# Side-chain replacements in a nanobody against a bacterial HEPN domain-containing protein

Target, a bacterial HEPN domain-containing protein: MSPDDPPLPGSPADWLRYARSDLALARATPPPGVLTEVLCFHAQQAAEKALKAVLVHHGRAVPRTHNLTTLPERLPETLALPPGLNAAKALSVYAVIARYPADIEPVSAEECQEALRLAEIVVHWAERVCASS

Starting nanobody, numbered sequentially along the chain: QVQLVESGGGSVQPGESLRLSCQASGRDSDFLFMAWYRQAPGKQRELVARILFEGIKSYGDSAWGRFTISRDNTRNTVYLQMTSLNVEDTAVYYCNGLQILDGDDEKIIKYWGRGTQVTVSS

Folding the sequences together gives this model.
Amino acid sequence: MSPDDPPLPGSPADWLRYARSDLALARATPPPGVLTEVLCFHAQQAAEKALKAVLVHHGRAVPRTHNLTTLPERLPETLALPPGLNAAKALSVYAVIARYPADIEPVSAEECQEALRLAEIVVHWAERVCASS
Amino acid sequence: QVQLVESGGGSVQPGESLRLSCQASGRDSDFLFMAWYRQAPGKQRELVARILFEGIKSYGDSAWGRFTISRDNTRNTVYLQMTSLNVEDTAVYYCNGLQILDGDDEKIIKYWGRGTQVTVSS
């Protein structure tokens, strides 16, 4: 396989490619008018896709959920999990509020920084897991 | 189901402190976000403080620098430590928790306590 070829569709590498794209967008300086909630949505999407990459890497079915509270339950019991995965479950809120504006207060800069930090941890962990065969 | 019960309210003089507690009970009372809101007579309910992730806190303008939110997951309790209280802090204080509905419904469910009265008067 040429290094210039895109990963096979639905492979762990393909999921990680999309995860890193969401993370890159979430870390970029946003254009004027972009809500902080949208950046947090992409942080949630990065973590979700990273978890799905790990599921595929272990031959597990990929559920059609955005809920990070349930995805880790499908991982092998023997797999070492990253620190902060439990906290990353809260990113699930951002998948909802970006699609269906909710009656909650705006996301603060500190909350967004933490969302990005947690997403980076999950993506980096998933890259390590999927690189070790 | 899940219930949120506030305690620790009362009457104090300006400059004094109070600590509010909110205990979550019931099956699967794990919340993604927990918060304190308050509502003074004739005013809109406003965010006082919220806590998310593993301890990231944010505060409404009225609470900044004087109030501290904290969470004890082993006791399933969230606290609001209030210091330097003034008469403008008189309100009913409400505990709030957020969960996501199971499955792919992608709906936020809000839980509210019944509130605890804080009165600051000289």

All structures and binding outcomes here were computed, and none was measured experimentally.

## E54D, I100V and E106K

In the starting nanobody, the first parent, E54 of CDR2 grazed target N86 and A87. In CDR3, I100 lay against target S92, V93 and V96, while E106 touched target H66 and formed a salt bridge with target R99.

Together, the replacements were expected to reduce affinity sharply. No reliable binding pose emerged. Lysine facing an arginine could have turned attraction into repulsion, and valine offered the hydrophobic patch less surface, but neither effect was isolated.

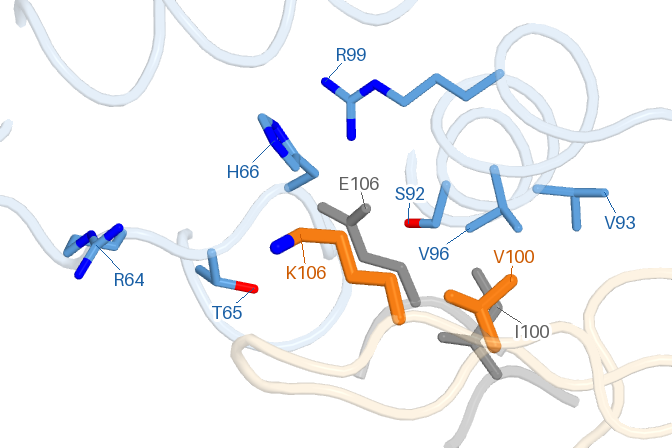
E106K and I100V near target H66, S92, V93, V96 and R99, with old side chains gray, new ones orange and target residues blue. Throughout, dashed lines are the polar contacts of just the one model drawn; the description keeps to bonds found in a majority of the models.

## R50W, I56M and L98A

R50 of CDR2 hydrogen-bonded to the backbone of target E105 and P106 and paired with target E111. Nearby, I56 rested on the target's helical E110, E111 and E114, while L98 of CDR3 brushed target I104.

A large loss of affinity was predicted, and the nanobody could not be placed with confidence. Tryptophan could supply neither arginine's charge nor its several hydrogen-bond donors, a plausible cause, although the other replacements may have contributed.

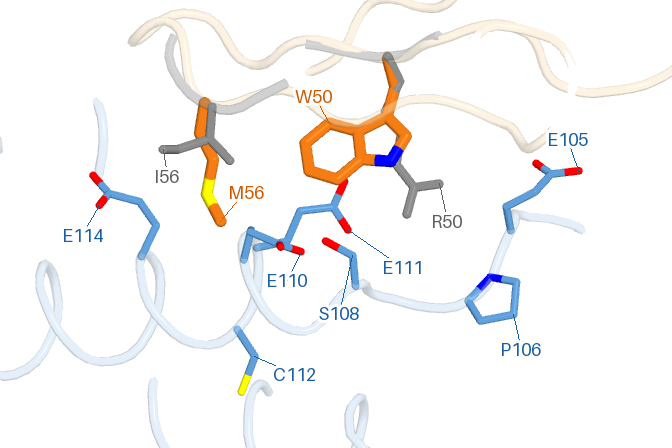
R50W and I56M, laid onto the parent's pose, near target E105, P106, E110, E111 and E114.

## F53R, I56N and I100M

F53 of CDR2 covered target A87, A90, L91, Y94, E114, A115 and L118. I56 lay on the target's three helical glutamates, and I100 on its S92, V93 and V96.

This design was also expected to reduce affinity greatly. Its pose was too uncertain to assign contacts. Three hydrophobic contacts had been altered at once, two with charged or polar side chains, so poorer packing was a reasonable guess.

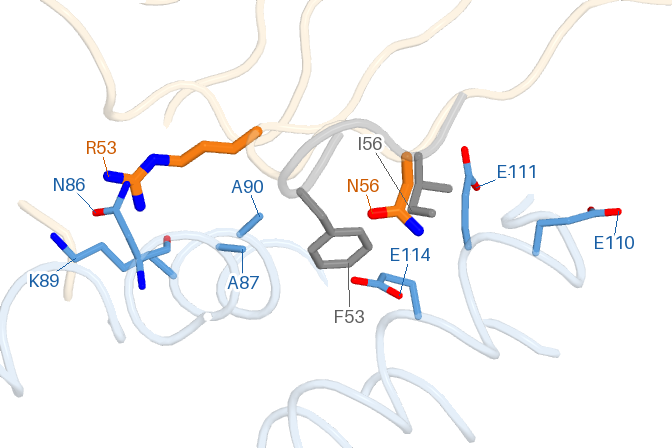
F53R and I56N, laid onto the parent's pose, beside target N86, A87, A90, E111 and E114.

## L52T

L52 of CDR2 leaned on target E111. Replacing it with threonine was expected to leave affinity about the same, so the parent stayed.

The shorter side chain hardly reached that glutamate, and the nanobody's F53 lost target A87, A90 and L91. These contacts apparently mattered less than their hydrophobic character suggested.

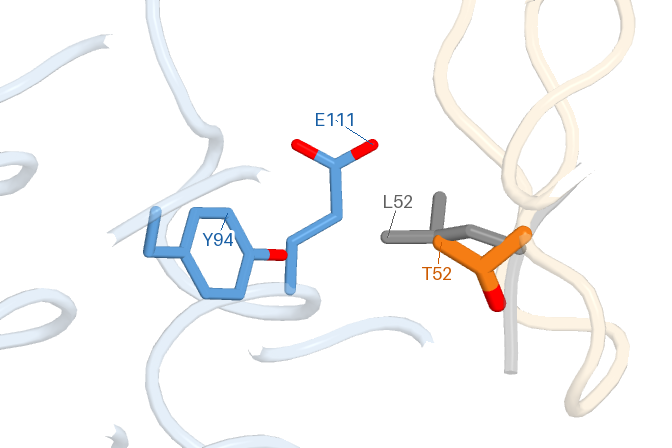
L52T beside target Y94 and E111.

## L32F, S58F and L101F

L32 of CDR1 touched target A90 and V93, S58 of CDR2 hydrogen-bonded to target E111, and L101 of CDR3 had no steady partner.

Predicted affinity hardly moved, and the replacements were not kept. F32 additionally reached target S92, F58 traded the hydrogen bond for packing on target S108 and E111, and F101 remained unengaged. The nanobody's L52 moved from target E111 to A90 and V93, while its F53 lost target A90 and L91. Gains and losses may have balanced.

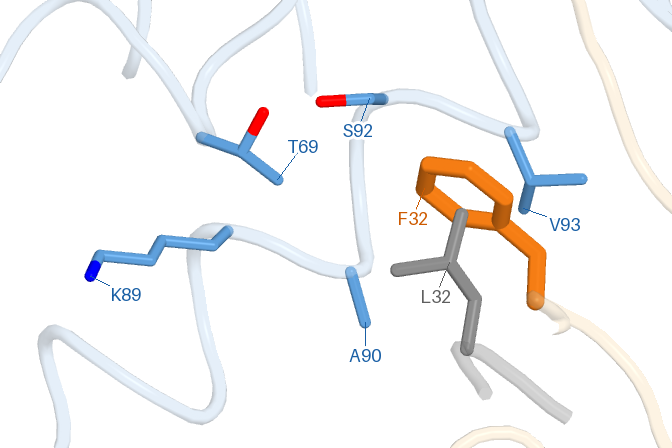
L32F near target K89, A90, S92 and V93.

## F33Y, I108T and K110L

F33 of CDR1 sat on target V93 and Y94. In CDR3, I108 touched target V96, and K110 held target D103 through a salt bridge and a backbone hydrogen bond.

The combination was expected to reduce affinity substantially. The pose shifted, with Y33 now against target I104. T108 still met target V96, but L110 only skimmed target D103 and I104. Losing the lysine's polar anchor, or adding a hydroxyl at a hydrophobic contact, could have displaced the nanobody.

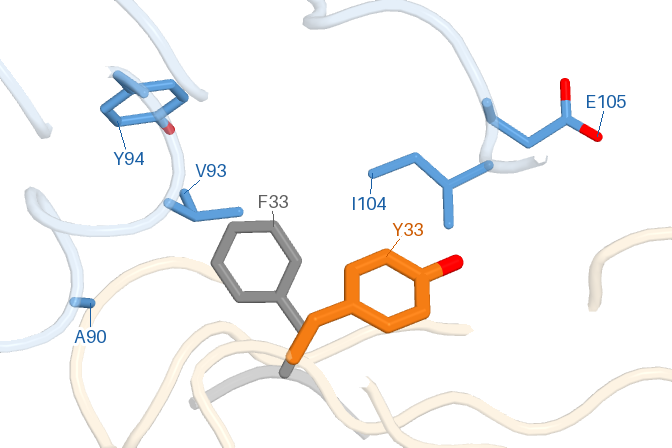
F33Y among target V93, Y94 and I104.

## R50L, G103Y and I108L

R50 linked the target's E105–P106 backbone to its E111. In CDR3, G103 made no lasting contact and I108 lay on target V96.

Affinity was predicted to fall steeply, and no dependable pose was found. Leucine could make none of R50's polar bonds. Replacing glycine might also have restricted the CDR3 backbone, leaving the cause unresolved.

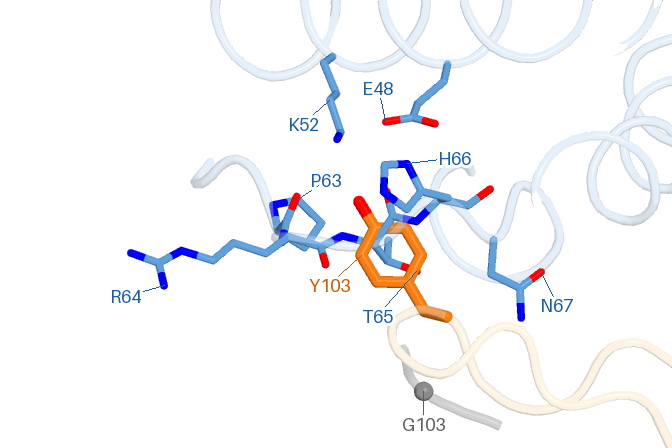
G103Y, laid onto the parent's pose, near target R64, T65, H66 and N67.

## E54S

E54 of CDR2 made only glancing contact with target N86 and A87. Serine here was expected to enhance affinity, and this design became the parent.

S54 settled against target A87 and E114. Removing a negative charge near that glutamate probably helped, as may the smaller size. The nanobody's F53 shifted toward target N86 and away from A90, L91 and Y94, while its L32 reached target K89 and its D105 hydrogen-bonded to the backbone of target H66.

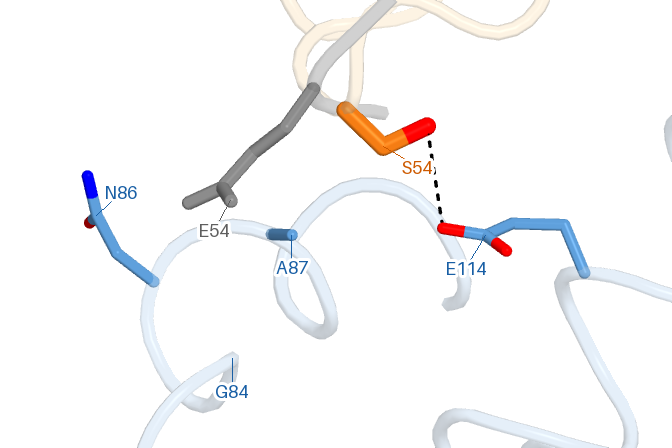
E54S near target N86, A87 and E114.

## R50Q and S58D

Both CDR2 residues engaged target E111, R50 by a salt bridge and S58 by a hydrogen bond. R50 also bonded to the backbone of target E105 and P106.

The pair was expected to reduce affinity severely. No trustworthy pose remained. Removing a positive charge and adding a negative one beside target glutamates probably made this surface electrostatically unfavorable.

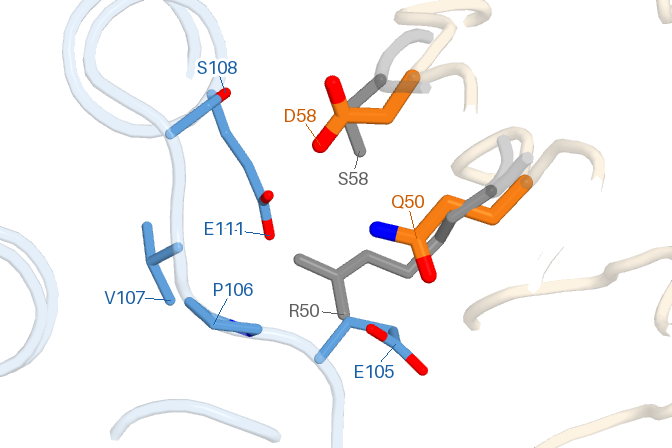
R50Q and S58D near target E105, P106 and E111.

## D102E

In the parent, D102 of CDR3 touched target T70. Lengthening it to glutamate left expected affinity essentially unchanged, and it was not adopted. E102 had no stable contact, suggesting that the original one contributed little.

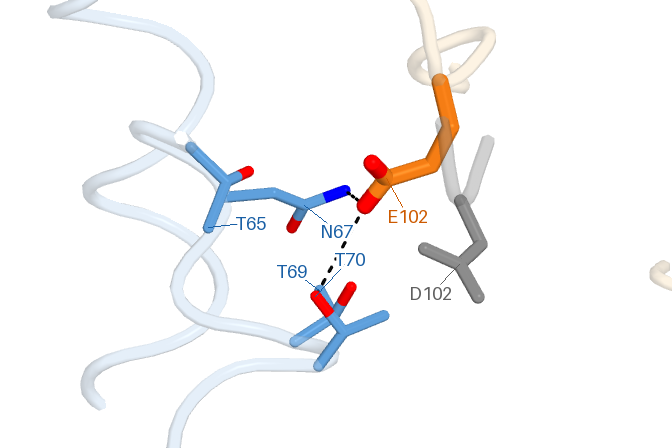
D102E near target N67, T69 and T70.

## F53Y and L101S

F53 of CDR2 now rested on target N86, and L101 of CDR3 lightly touched target N67.

The two replacements were expected to enhance affinity, and both were carried forward. Y53 covered target N86 and A87, while S101 remained marginal. In CDR3, E106 gained hydrogen bonds to target T65 and the H66 backbone, D105 left target H66 to bond with target Y100, and I100 lost target V96. Tyrosine may have suited the partly polar site, or serine may have let CDR3 settle differently; the two were not tested apart.

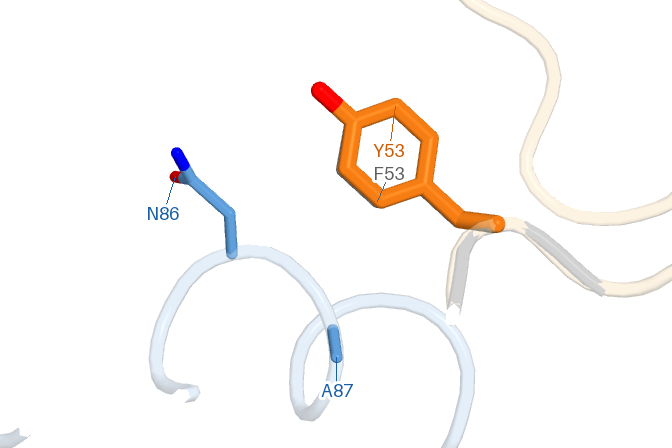
F53Y against target N86 and A87.

## S58R and D105E

S58 of CDR2 hydrogen-bonded to target E111, and D105 of CDR3 to target Y100.

No clear change in affinity was predicted, and the parent was retained. R58 bonded to the backbone of target P106 instead, while E105 of the nanobody preserved the bond to target Y100. Exchanging one hydrogen bond for another apparently brought no net benefit.

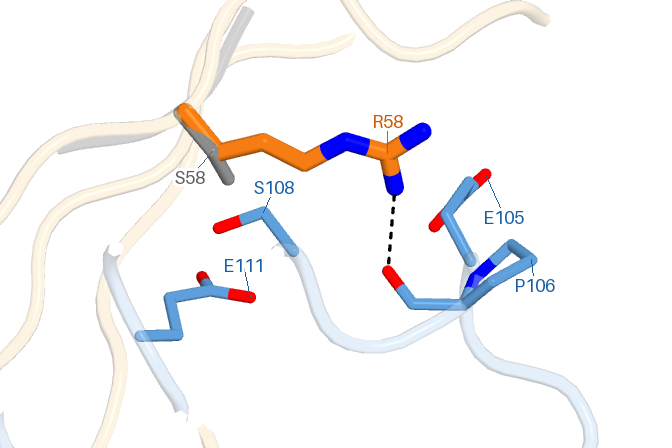
S58R near target E105, P106, S108 and E111.

## F33P, S58K and D104L

F33 of CDR1 contacted target A90, V93 and Y94. S58 of CDR2 bonded to target E111, and D104 of CDR3 formed a salt bridge with target R64.

This set was expected to enhance affinity and became the new parent. P33 kept target A90 and V93, K58 bonded to the backbone of target P106, and L104 lay against target R64. CDR1 rearranged: L32 lost its contacts, F31 reached target N86, and D28 met target T69, close to the like charge of target E73.

Proline may have favored a better-fitting loop shape, though no replacement was isolated. Arginine at position 58 had made the same backbone bond without a predicted gain, so that bond alone seemed an insufficient explanation.

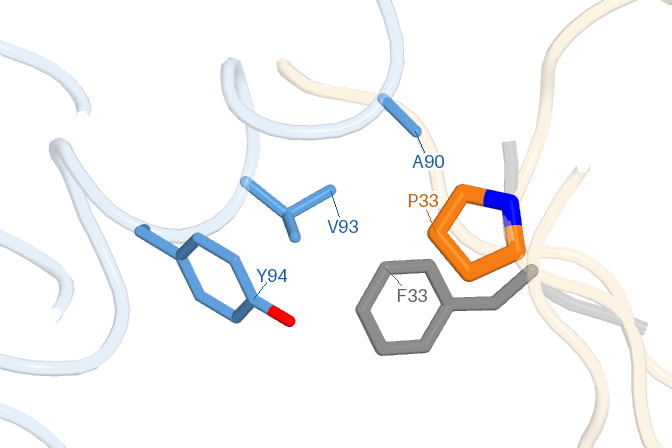
F33P beside target A90, V93 and Y94.

## R27F and Y53D

R27 of CDR1 just reached target E73, while Y53 of CDR2 lay across target N86 and A87.

A marked reduction in affinity was expected. F27 found no steady partner, and D53 scarcely touched the tyrosine's former site. The nanobody's D28 also left target T69, and its I108 left target V93. Loss of the aromatic ring was a plausible cause, as was removing a positive charge near target E73.

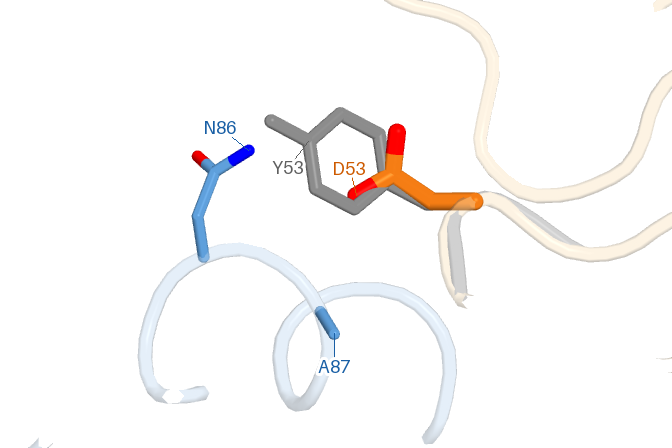
Y53D beside target N86 and A87.

## K107R

K107 of CDR3 had only a faint contact with target V96. Arginine was expected to give similar affinity and was not kept. It touched that valine just as lightly, consistent with a conservative change at the interface's edge.

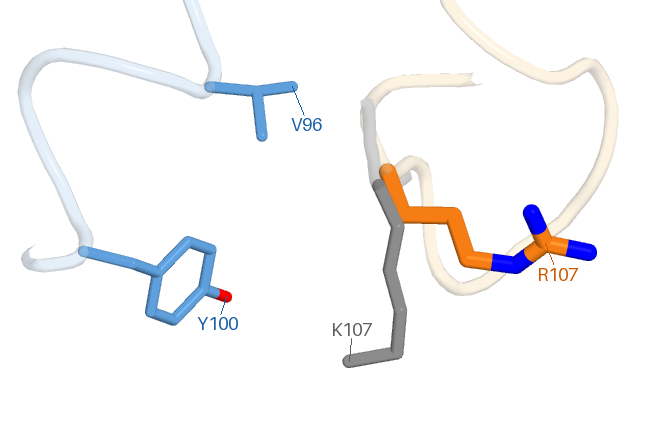
K107R near target V96 and Y100.

## D28M and I56V

D28 of CDR1 touched target T69 near the negatively charged target E73. I56 of CDR2 lay on target E110, E111 and E114.

Expected affinity stayed level, and the parent stood. M28 kept target T69 without the charge conflict, and V56 retained all three glutamates. The repulsion may have been minor, or its relief offset by valine's smaller surface.

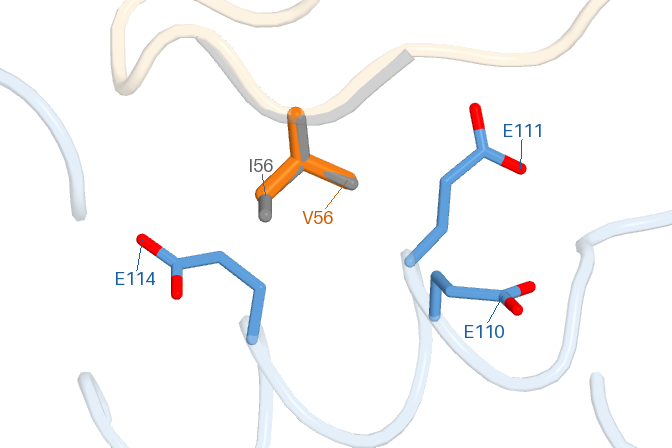
I56V against target E110, E111 and E114.

## I56K and Q99F

I56 of CDR2 spanned target E110, E111 and E114, and Q99 of CDR3 grazed target V93.

These replacements were expected to reduce affinity considerably. K56 touched only target E114 and formed no salt bridge, F99 brushed target N67, and the nanobody's I108 lost target V93. Position 56 may have needed compact packing on the glutamates' carbon chains more than an opposite charge, although F99 could also have disturbed CDR3.

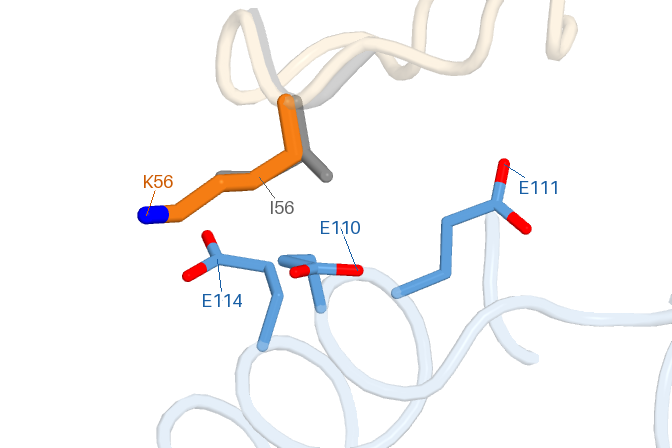
I56K near target E110, E111 and E114.

## What the predictions favored

The best design carried F33P, F53Y, E54S, S58K, L101S and D104L. It had a confidently modelled interface and was expected to bind far more strongly than the starting nanobody.

Its sequence: QVQLVESGGGSVQPGESLRLSCQASGRDSDFLPMAWYRQAPGKQRELVARILYSGIKKYGDSAWGRFTISRDNTRNTVYLQMTSLNVEDTAVYYCNGLQISDGLDEKIIKYWGRGTQVTVSS

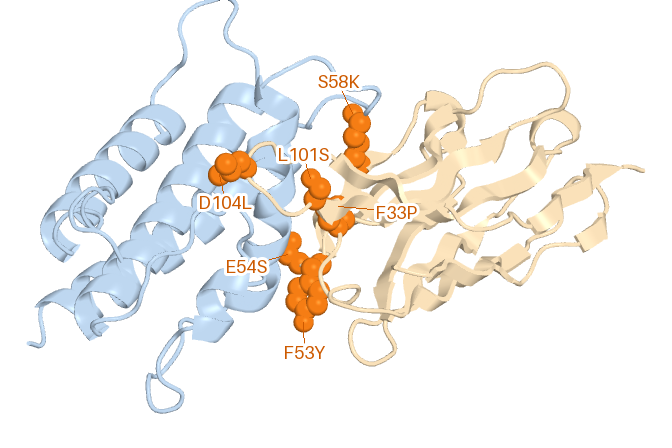
The final complex, with the target pale blue, the nanobody pale orange and side chains differing from the start as orange spheres.

The predictions favored positive hydrogen-bond donors facing the target's acidic D103–E111 stretch. The nanobody's R50 bonded to target E105, P106 and E111, and its K110 to the backbone of target D103. Every design replacing either lost much predicted affinity, though always alongside other changes. Framework Y37 and L47 also met target E105 but were never varied.

The target's A90, V93, V96, I97 and I104 suited hydrophobic partners, supplied by the nanobody's P33, L98, I100 and I108. In CDR2, the favored choices were an aromatic residue at 53 against target N86 and A87, and a branched hydrophobic one at 56. Serine at 54, which ended up hydrogen-bonded to target E114, was the only replacement shown on its own to enhance predicted affinity. CDR3's E106 held target H66, while nanobody positions 52, 102 and 107 tolerated the modest changes tried.

The predictions argued against acidic side chains at nanobody position 54 and, less directly, at 58, both near target glutamates. Charged residues at 53 or 56, lysine at 106 and replacements of I100 or I108 appeared only in strongly disfavored combinations, which made them risks whose individual costs remained unknown.